Editing a nanobody against a Helicobacter STAS domain protein

We started from a nanobody of 113 residues, modelled with all three CDR loops and one framework residue against a helical surface of its target, a STAS domain-containing protein from an unclassified Helicobacter.

The target sequence: MAHIEISQTPKNEPFIRCVGKVKTDDEFLEFKEKIRPTIQALKNTNGDKTIFIFLIDSYPISLPMIGYLLKLKENDGLDLKLYTNSIKLFGFFQTLELNEKIEISIKNL

The starting nanobody: QVQLQESGGGLVQAGGSLRLSCAASGNIDDLYFMGWYRQAPGKEREFVAAILSKRLTVYADSVKGRFTISRDNAKNTVYLQMNSLKPEDTAVYYCASDVGTYWGQGTQVTVSS

Co-folded model of the target and the binder:
């Protein structure tokens, strides 16, 4: 199961670290439930809706997880920024052209 | 809760075509994953195709170029157009939505040689 840490940037923007794979349906549901309060609070703000998710060693990743990330950006109107340290995950996102829809960057720990 | 109902299966000769439908109902405001899986007798269920969010499509290698997934948002229905069917495509096809939590009952596709 992936380990999920929630913190804030110096600008008080939510910063979510997801360490490990989110491969199974149960793993994804746990991720979704863990970050739900942060997502709901951000959706209710009247201002900046920036949120960072850092996917650390998170390859492979489930398709429902990717769908959920797209929903956060496209349906919920969040300014979602993805980071990953995994070149494999970044490459997989590019084969899906996900980088055309969500800002995605490679970051080292 | 989301209810999923598959339809459109049947018997077809190799090289033929079928169009499967998956109608979603219930609390459907925010479906971010809809996909098709299939299971042949004695085999594990395998991924076929998915539509992520509203239009990002993903296919298993075995069906690329032959199958097309699409979504009619007005009808909350996802379609799987299956062309150039082969006997190895014979399976029960299942629709799944959101993390695979909601599954339909399945529709049989049989491709005769």
């Amino acid at each position: 199961m992936a380990h999920i840490e929630i913190s804030q940037t110096p600008k008080n923007e939510p910063f979510i670290r997801c360490v490990g794979k989110v491969k199974t349906d149960d793993e994804f549901l746990e991720f979704k439930e863990k970050i739900r309060p942060t997502i709901q609070a951000l959706k209710n703000t009247n201002g900046d809706k920036t949120i960072f998710i850092f996917l650390i060693d998170s390859y492979p990743i489930s398709l429902p997880m990717i769908g959920y990330l797209l929903k956060l950006k496209e349906n919920d109107g969040l300014d979602l920024k993805l980071y990953t340290n995994s070149i494999k995950l970044f490459g997989f996102f590019q084969t899906l052209e996900l980088n055309e829809k969500i800002e995605i960057s490679i970051k080292n720990l | 809760q989301v209810q999923l109902q598959e339809s459109g299966g049947g018997l077809v000769q190799a090289g033929g075509s079928l169009r499967l439908s998956c109608a979603a109902s219930g609390n459907i405001d925010d479906l971010y994953f809809m996909g098709w899986y299939r299971q042949a007798p004695g085999k594990e269920r395998e991924f076929v195709a998915a539509i992520l969010s509203k239009r990002l499509t993903v296919y298993a290698d075995s069906v690329k170029g032959r199958f097309t997934i699409s979504r009619d948002n007005a009808k909350n229905t996802v379609y799987l157009q299956m062309n150039s069917l082969k006997p190895e495509d014979t399976a029960v096809y299942y629709c799944a939505s959101d993390v695979g939590t909601y599954w339909g009952q399945g529709t049989q596709v049989t491709v005769s040689s």

The structures and binding effects here are all model predictions, and experiments might show something different. Numbering runs sequentially along each chain, without an antibody scheme.

In CDR1, the binder's Y32 lay against target F28, G67, Y68 and K71 and hydrogen-bonded to K32, while its D30 rested on K71. Binder F33, F47, L52 and V58 gathered around target L63. In CDR2, S53 hydrogen-bonded to target E74 and L56 touched L70 and L96. In CDR3, V99 met target D25, F28, L29 and P64. Each variant was compared with the template, meaning the best design up to that point.

We began with Y to G at position 32, together with T to E at position 101. Predicted binding was far weaker than in the starting design, which stayed the template. The variant could not be placed confidently on the target. Glycine removed a ring that had touched four target residues, whereas T101 had only grazed target L29. That makes the tyrosine the likelier cause, though the edits were not separated.

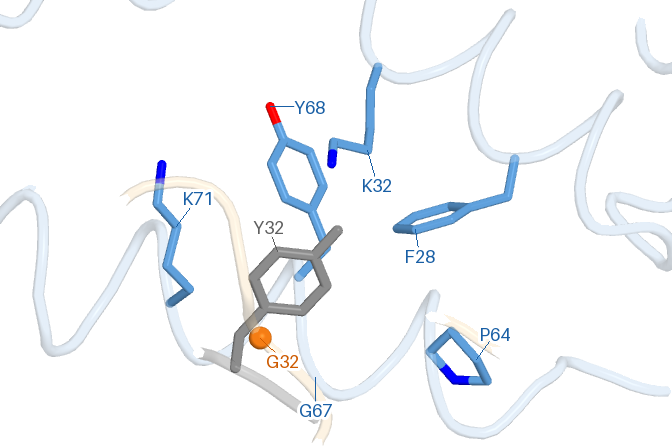
Y to G at position 32 near target F28, K32, Y68 and K71, with the old side chain in gray, the new one in orange and target residues in blue. These views use one predicted model apiece and draw its polar contacts as dashes; the description keeps to bonds found in a majority of the models.

Next came D to N at position 98, in CDR3. The model judged this binder likely to be far tighter, and it became the template. Neither side chain kept a steady contact with the target, and elsewhere binder Y32 lost its hydrogen bond and L56 its contact with target L96. So the contacts do not explain the gain. Removing a charge may have helped the loop itself.

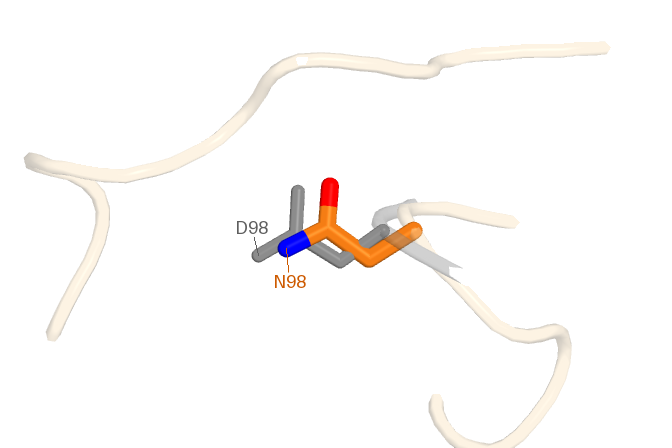
D to N at position 98, with no target residue close enough to draw.

Introducing D to E at position 30 left the predicted affinity about the same, and the edit was not kept. In this template the aspartate already formed a salt bridge with target K71. Glutamate formed it too, so the extra length apparently added little.

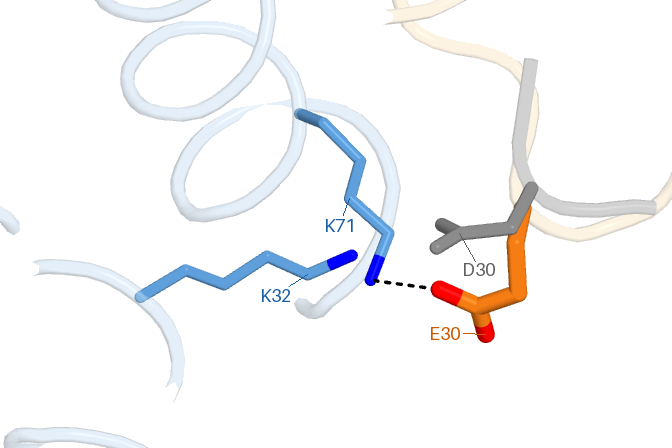
D to E at position 30, with target K32 and K71.

L to V at position 52 greatly weakened predicted binding and was dropped. The leucine had packed against target L63 and I66, and with valine no reliable complex emerged. Valine is also hydrophobic, but it is shorter and branches nearer the backbone, so it may not have reached that surface.

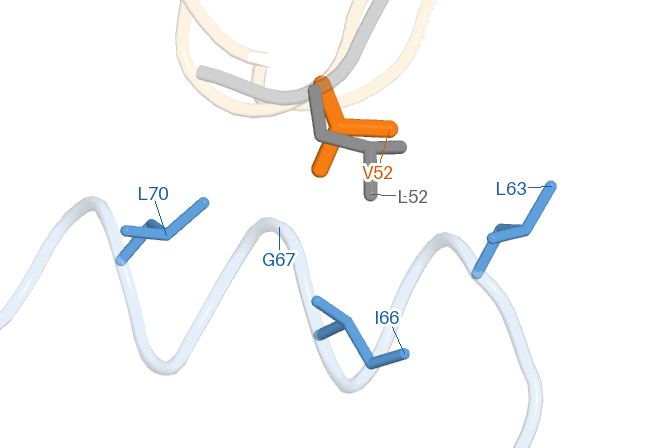
L to V at position 52, with target L63, I66, G67 and L70.

With V to E at position 99, we had a plainly stronger predicted binder and a new template. Valine had touched target D25, F28 and L29. Glutamate kept the last two contacts, and binder Y32 regained its hydrogen bond to target K32. Plausibly, the glutamate's carbon stem could cover hydrophobic surface while its charged tip suited the nearby lysine.

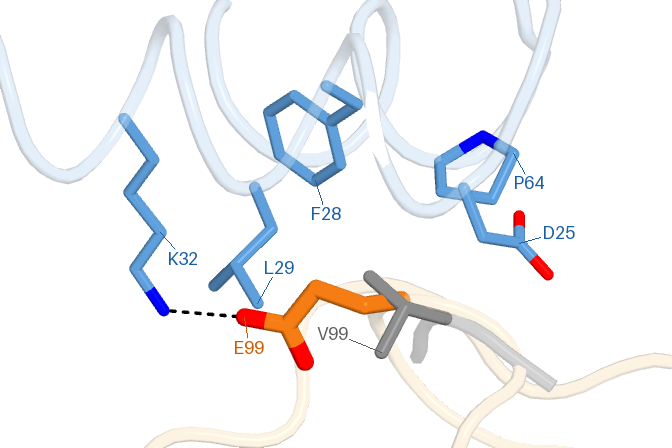
V to E at position 99, with target D25, F28, L29 and K32.

In the variant with L to Y at position 52, the computed binding was far weaker than in the template, so leucine stayed. Where leucine had met target L63 and I66, tyrosine gave no dependable arrangement. With a smaller and a larger residue both faring badly, this site seemed to need a close match in shape.

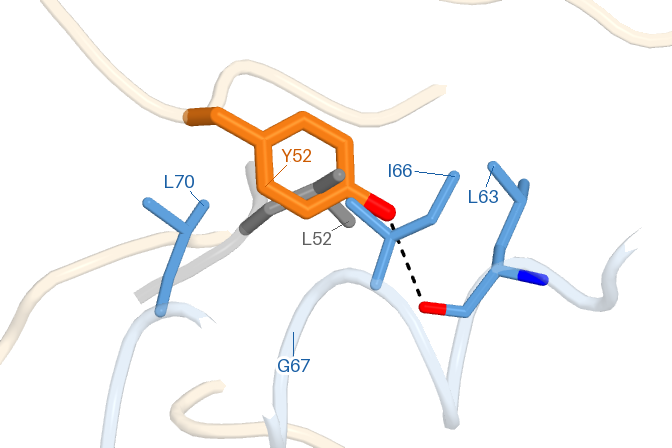
L to Y at position 52, with target L63, I66, G67 and L70.

F to G at position 33 gave a binder predicted to be far looser, and it was set aside. The phenylalanine had covered target L63 and P64, and without it the model found no convincing fit. Glycine probably left that nonpolar patch exposed and may also have made the loop more flexible.

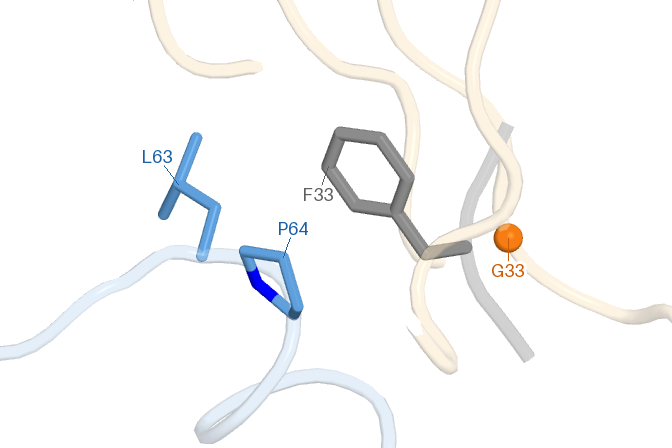
F to G at position 33, with target L63 and P64.

Introducing S to G at position 53 increased the predicted affinity, and the edit was carried forward. Serine had touched target L70 and hydrogen-bonded to E74, while glycine only brushed G67, L70 and E74. However, the neighboring binder residue, K54, gained a backbone hydrogen bond to E74. Losing the side chain may have let the loop settle more comfortably against the helix.

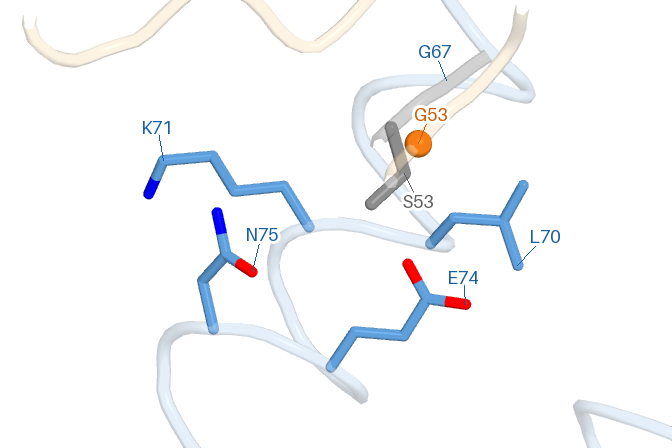
S to G at position 53, with target G67, L70 and E74.

G to V at position 53, paired with K to Q at position 54, weakened predicted binding, and neither edit was kept. Valine packed against target L70 and K71, binder L52 reached G67, and binder R55 formed a salt bridge with E74. But Q54 made no lasting contact, so the backbone bond to E74 was gone. The new contacts apparently did not make up for that, though we cannot assign the loss to either edit.

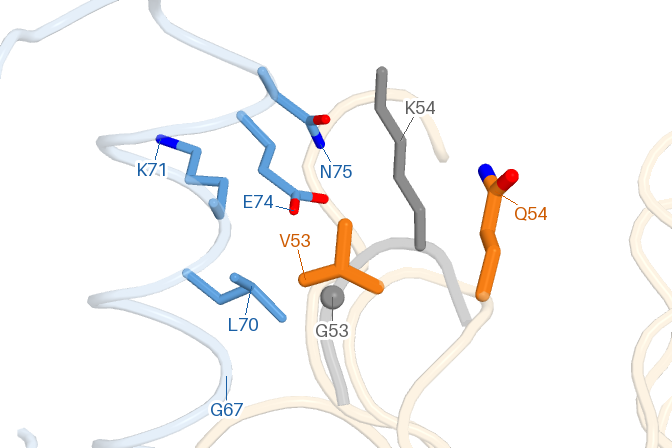
G to V at position 53 and K to Q at position 54, with target L70, K71 and E74.

With F to Y at position 33, the variant was predicted to bind about as well as the template, which kept its phenylalanine. Both rings lay against target L63 and P64. The ring seemed to do the work, with the hydroxyl merely tolerated.

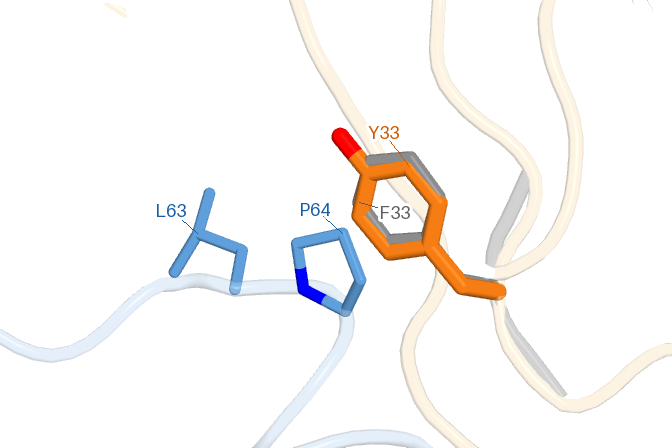
F to Y at position 33, with target L63 and P64.

In the variant with D to N at position 30 and R to D at position 55, predicted binding was stronger, and both edits entered the template. Position 30 went from resting on target K71 to hydrogen-bonding with it. At position 55, arginine had sat close to the like charge of target K101. Aspartate turned that into a salt bridge, though it was now near the negative E74. Relieving the repulsion with K101 is a reasonable explanation, but neither edit was tried alone.

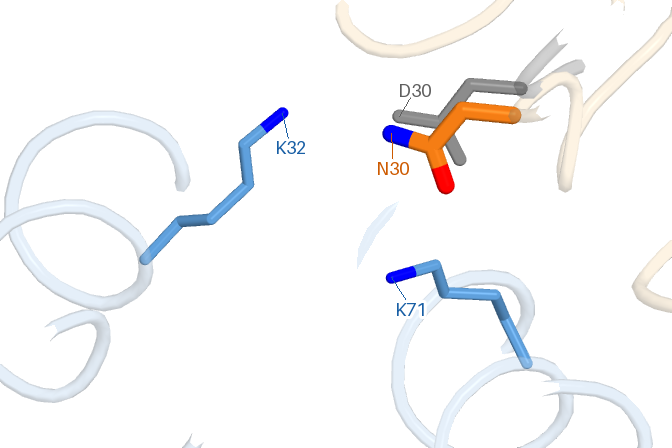
D to N at position 30, with target K32 and K71.

D to N at position 55 came out roughly on par in the prediction, and aspartate stayed. Asparagine replaced the salt bridge to target K101 with a hydrogen bond and removed the like-charge pairing with E74. Those effects may have cancelled, which suggests that a negative charge was optional here.

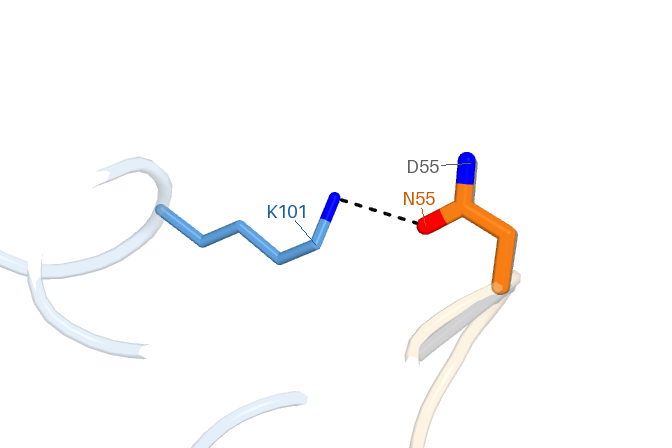
D to N at position 55, with target K101.

Introducing L to Q at position 56 along with G to N at position 100 decreased the predicted affinity, so the template stood. Leucine had packed against target L70, L98 and K101. Glutamine kept only L98 of these and hydrogen-bonded to the backbone of L96. Asparagine added a hydrogen bond to target D25, which glycine had scarcely reached. Two new hydrogen bonds may not have repaid the lost hydrophobic packing, but either edit could have been responsible.

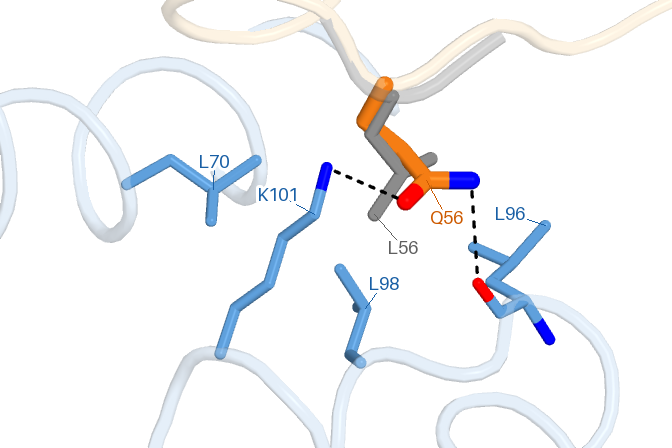
L to Q at position 56, with target L70, L96, L98 and K101.

F to Y at position 33, now on the newer template, had essentially no effect on predicted binding and was not adopted. Once more, either ring covered target L63 and P64.

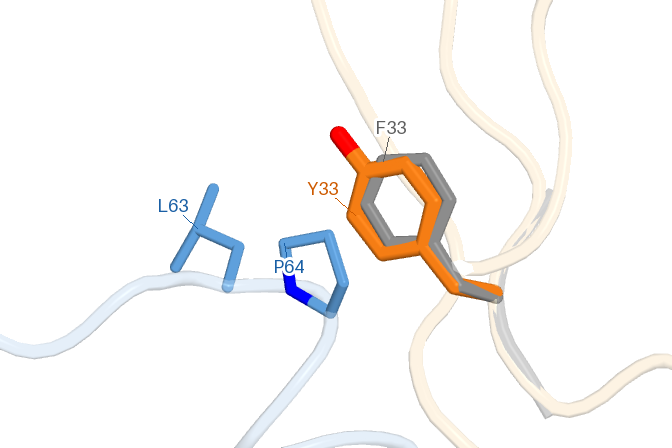
F to Y at position 33, with target L63 and P64.

With E to Y at position 99, the variant was a weaker predicted binder, and glutamate stayed. In this template, the glutamate touched target D25, F28 and L29 and formed a salt bridge with K32. Tyrosine kept the packing and added P64, but lost the bridge. Since glutamate had also beaten valine, charge seemed more valuable here than extra nonpolar surface.

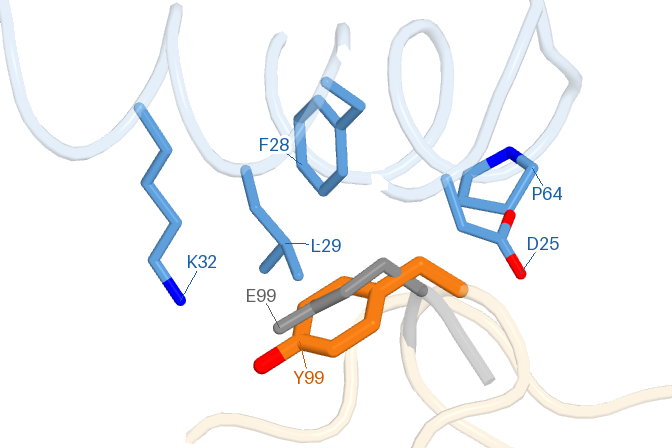
E to Y at position 99, with target D25, F28, L29, K32 and P64.

In the variant with G to R at position 53, computed binding was far weaker, and glycine was retained. Arginine packed against target L70 and hydrogen-bonded to N75, while binder L56 gained contact with L96. But binder K54 lost its backbone bond to E74, and D55 was no longer close to that residue. The bulky side chain probably displaced the loop. That backbone bond had been absent with serine and in the valine variant too.

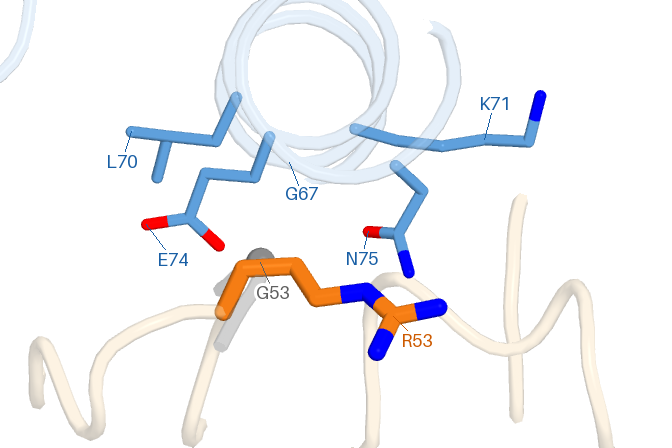
G to R at position 53, with target L70, K71, E74 and N75.

The best design overall carried five edits: D to N at position 30, S to G at position 53, R to D at position 55, D to N at position 98 and V to E at position 99. It was predicted to bind far better than the start, with a confidently modelled interface.

Its sequence: QVQLQESGGGLVQAGGSLRLSCAASGNIDNLYFMGWYRQAPGKEREFVAAILGKDLTVYADSVKGRFTISRDNAKNTVYLQMNSLKPEDTAVYYCASNEGTYWGQGTQVTVSS

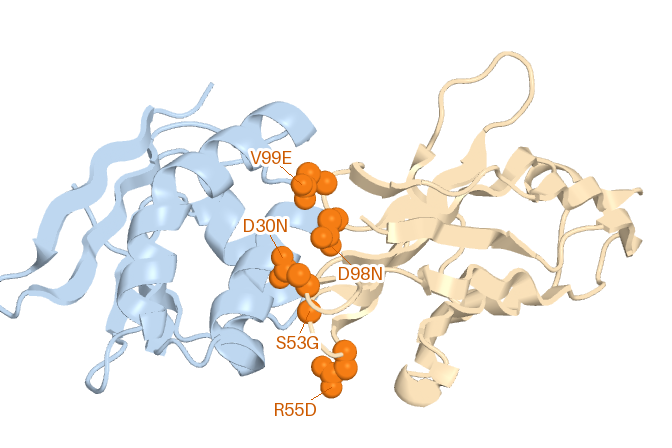
The final complex, with the target in pale blue, the binder in pale orange and side chains that differ from the start as orange spheres.

So what does this target want? The predictions favor a hydrophobic center around target L63, P64 and I66, with leucine at binder position 52 and phenylalanine or tyrosine at 33. Binder F47 and V58 also sat there but were never varied. Tyrosine at 32 and leucine at 56 look worth keeping, though each was changed only as part of a pair.

Around that center, the predictions favor polar partners for the target's lysines: glutamate at 99 for K32, aspartate or asparagine at 55 for K101, and a residue such as asparagine at 30 for K71. They also favor glycine at 53, which seems to let the backbone of binder K54 reach target E74, and asparagine over aspartate at 98, for reasons the contacts leave open. They argue against stripping the CDR1 rings, shrinking or enlarging the leucine at 52, adding bulk at 53, and probably placing a positive charge beside target K101.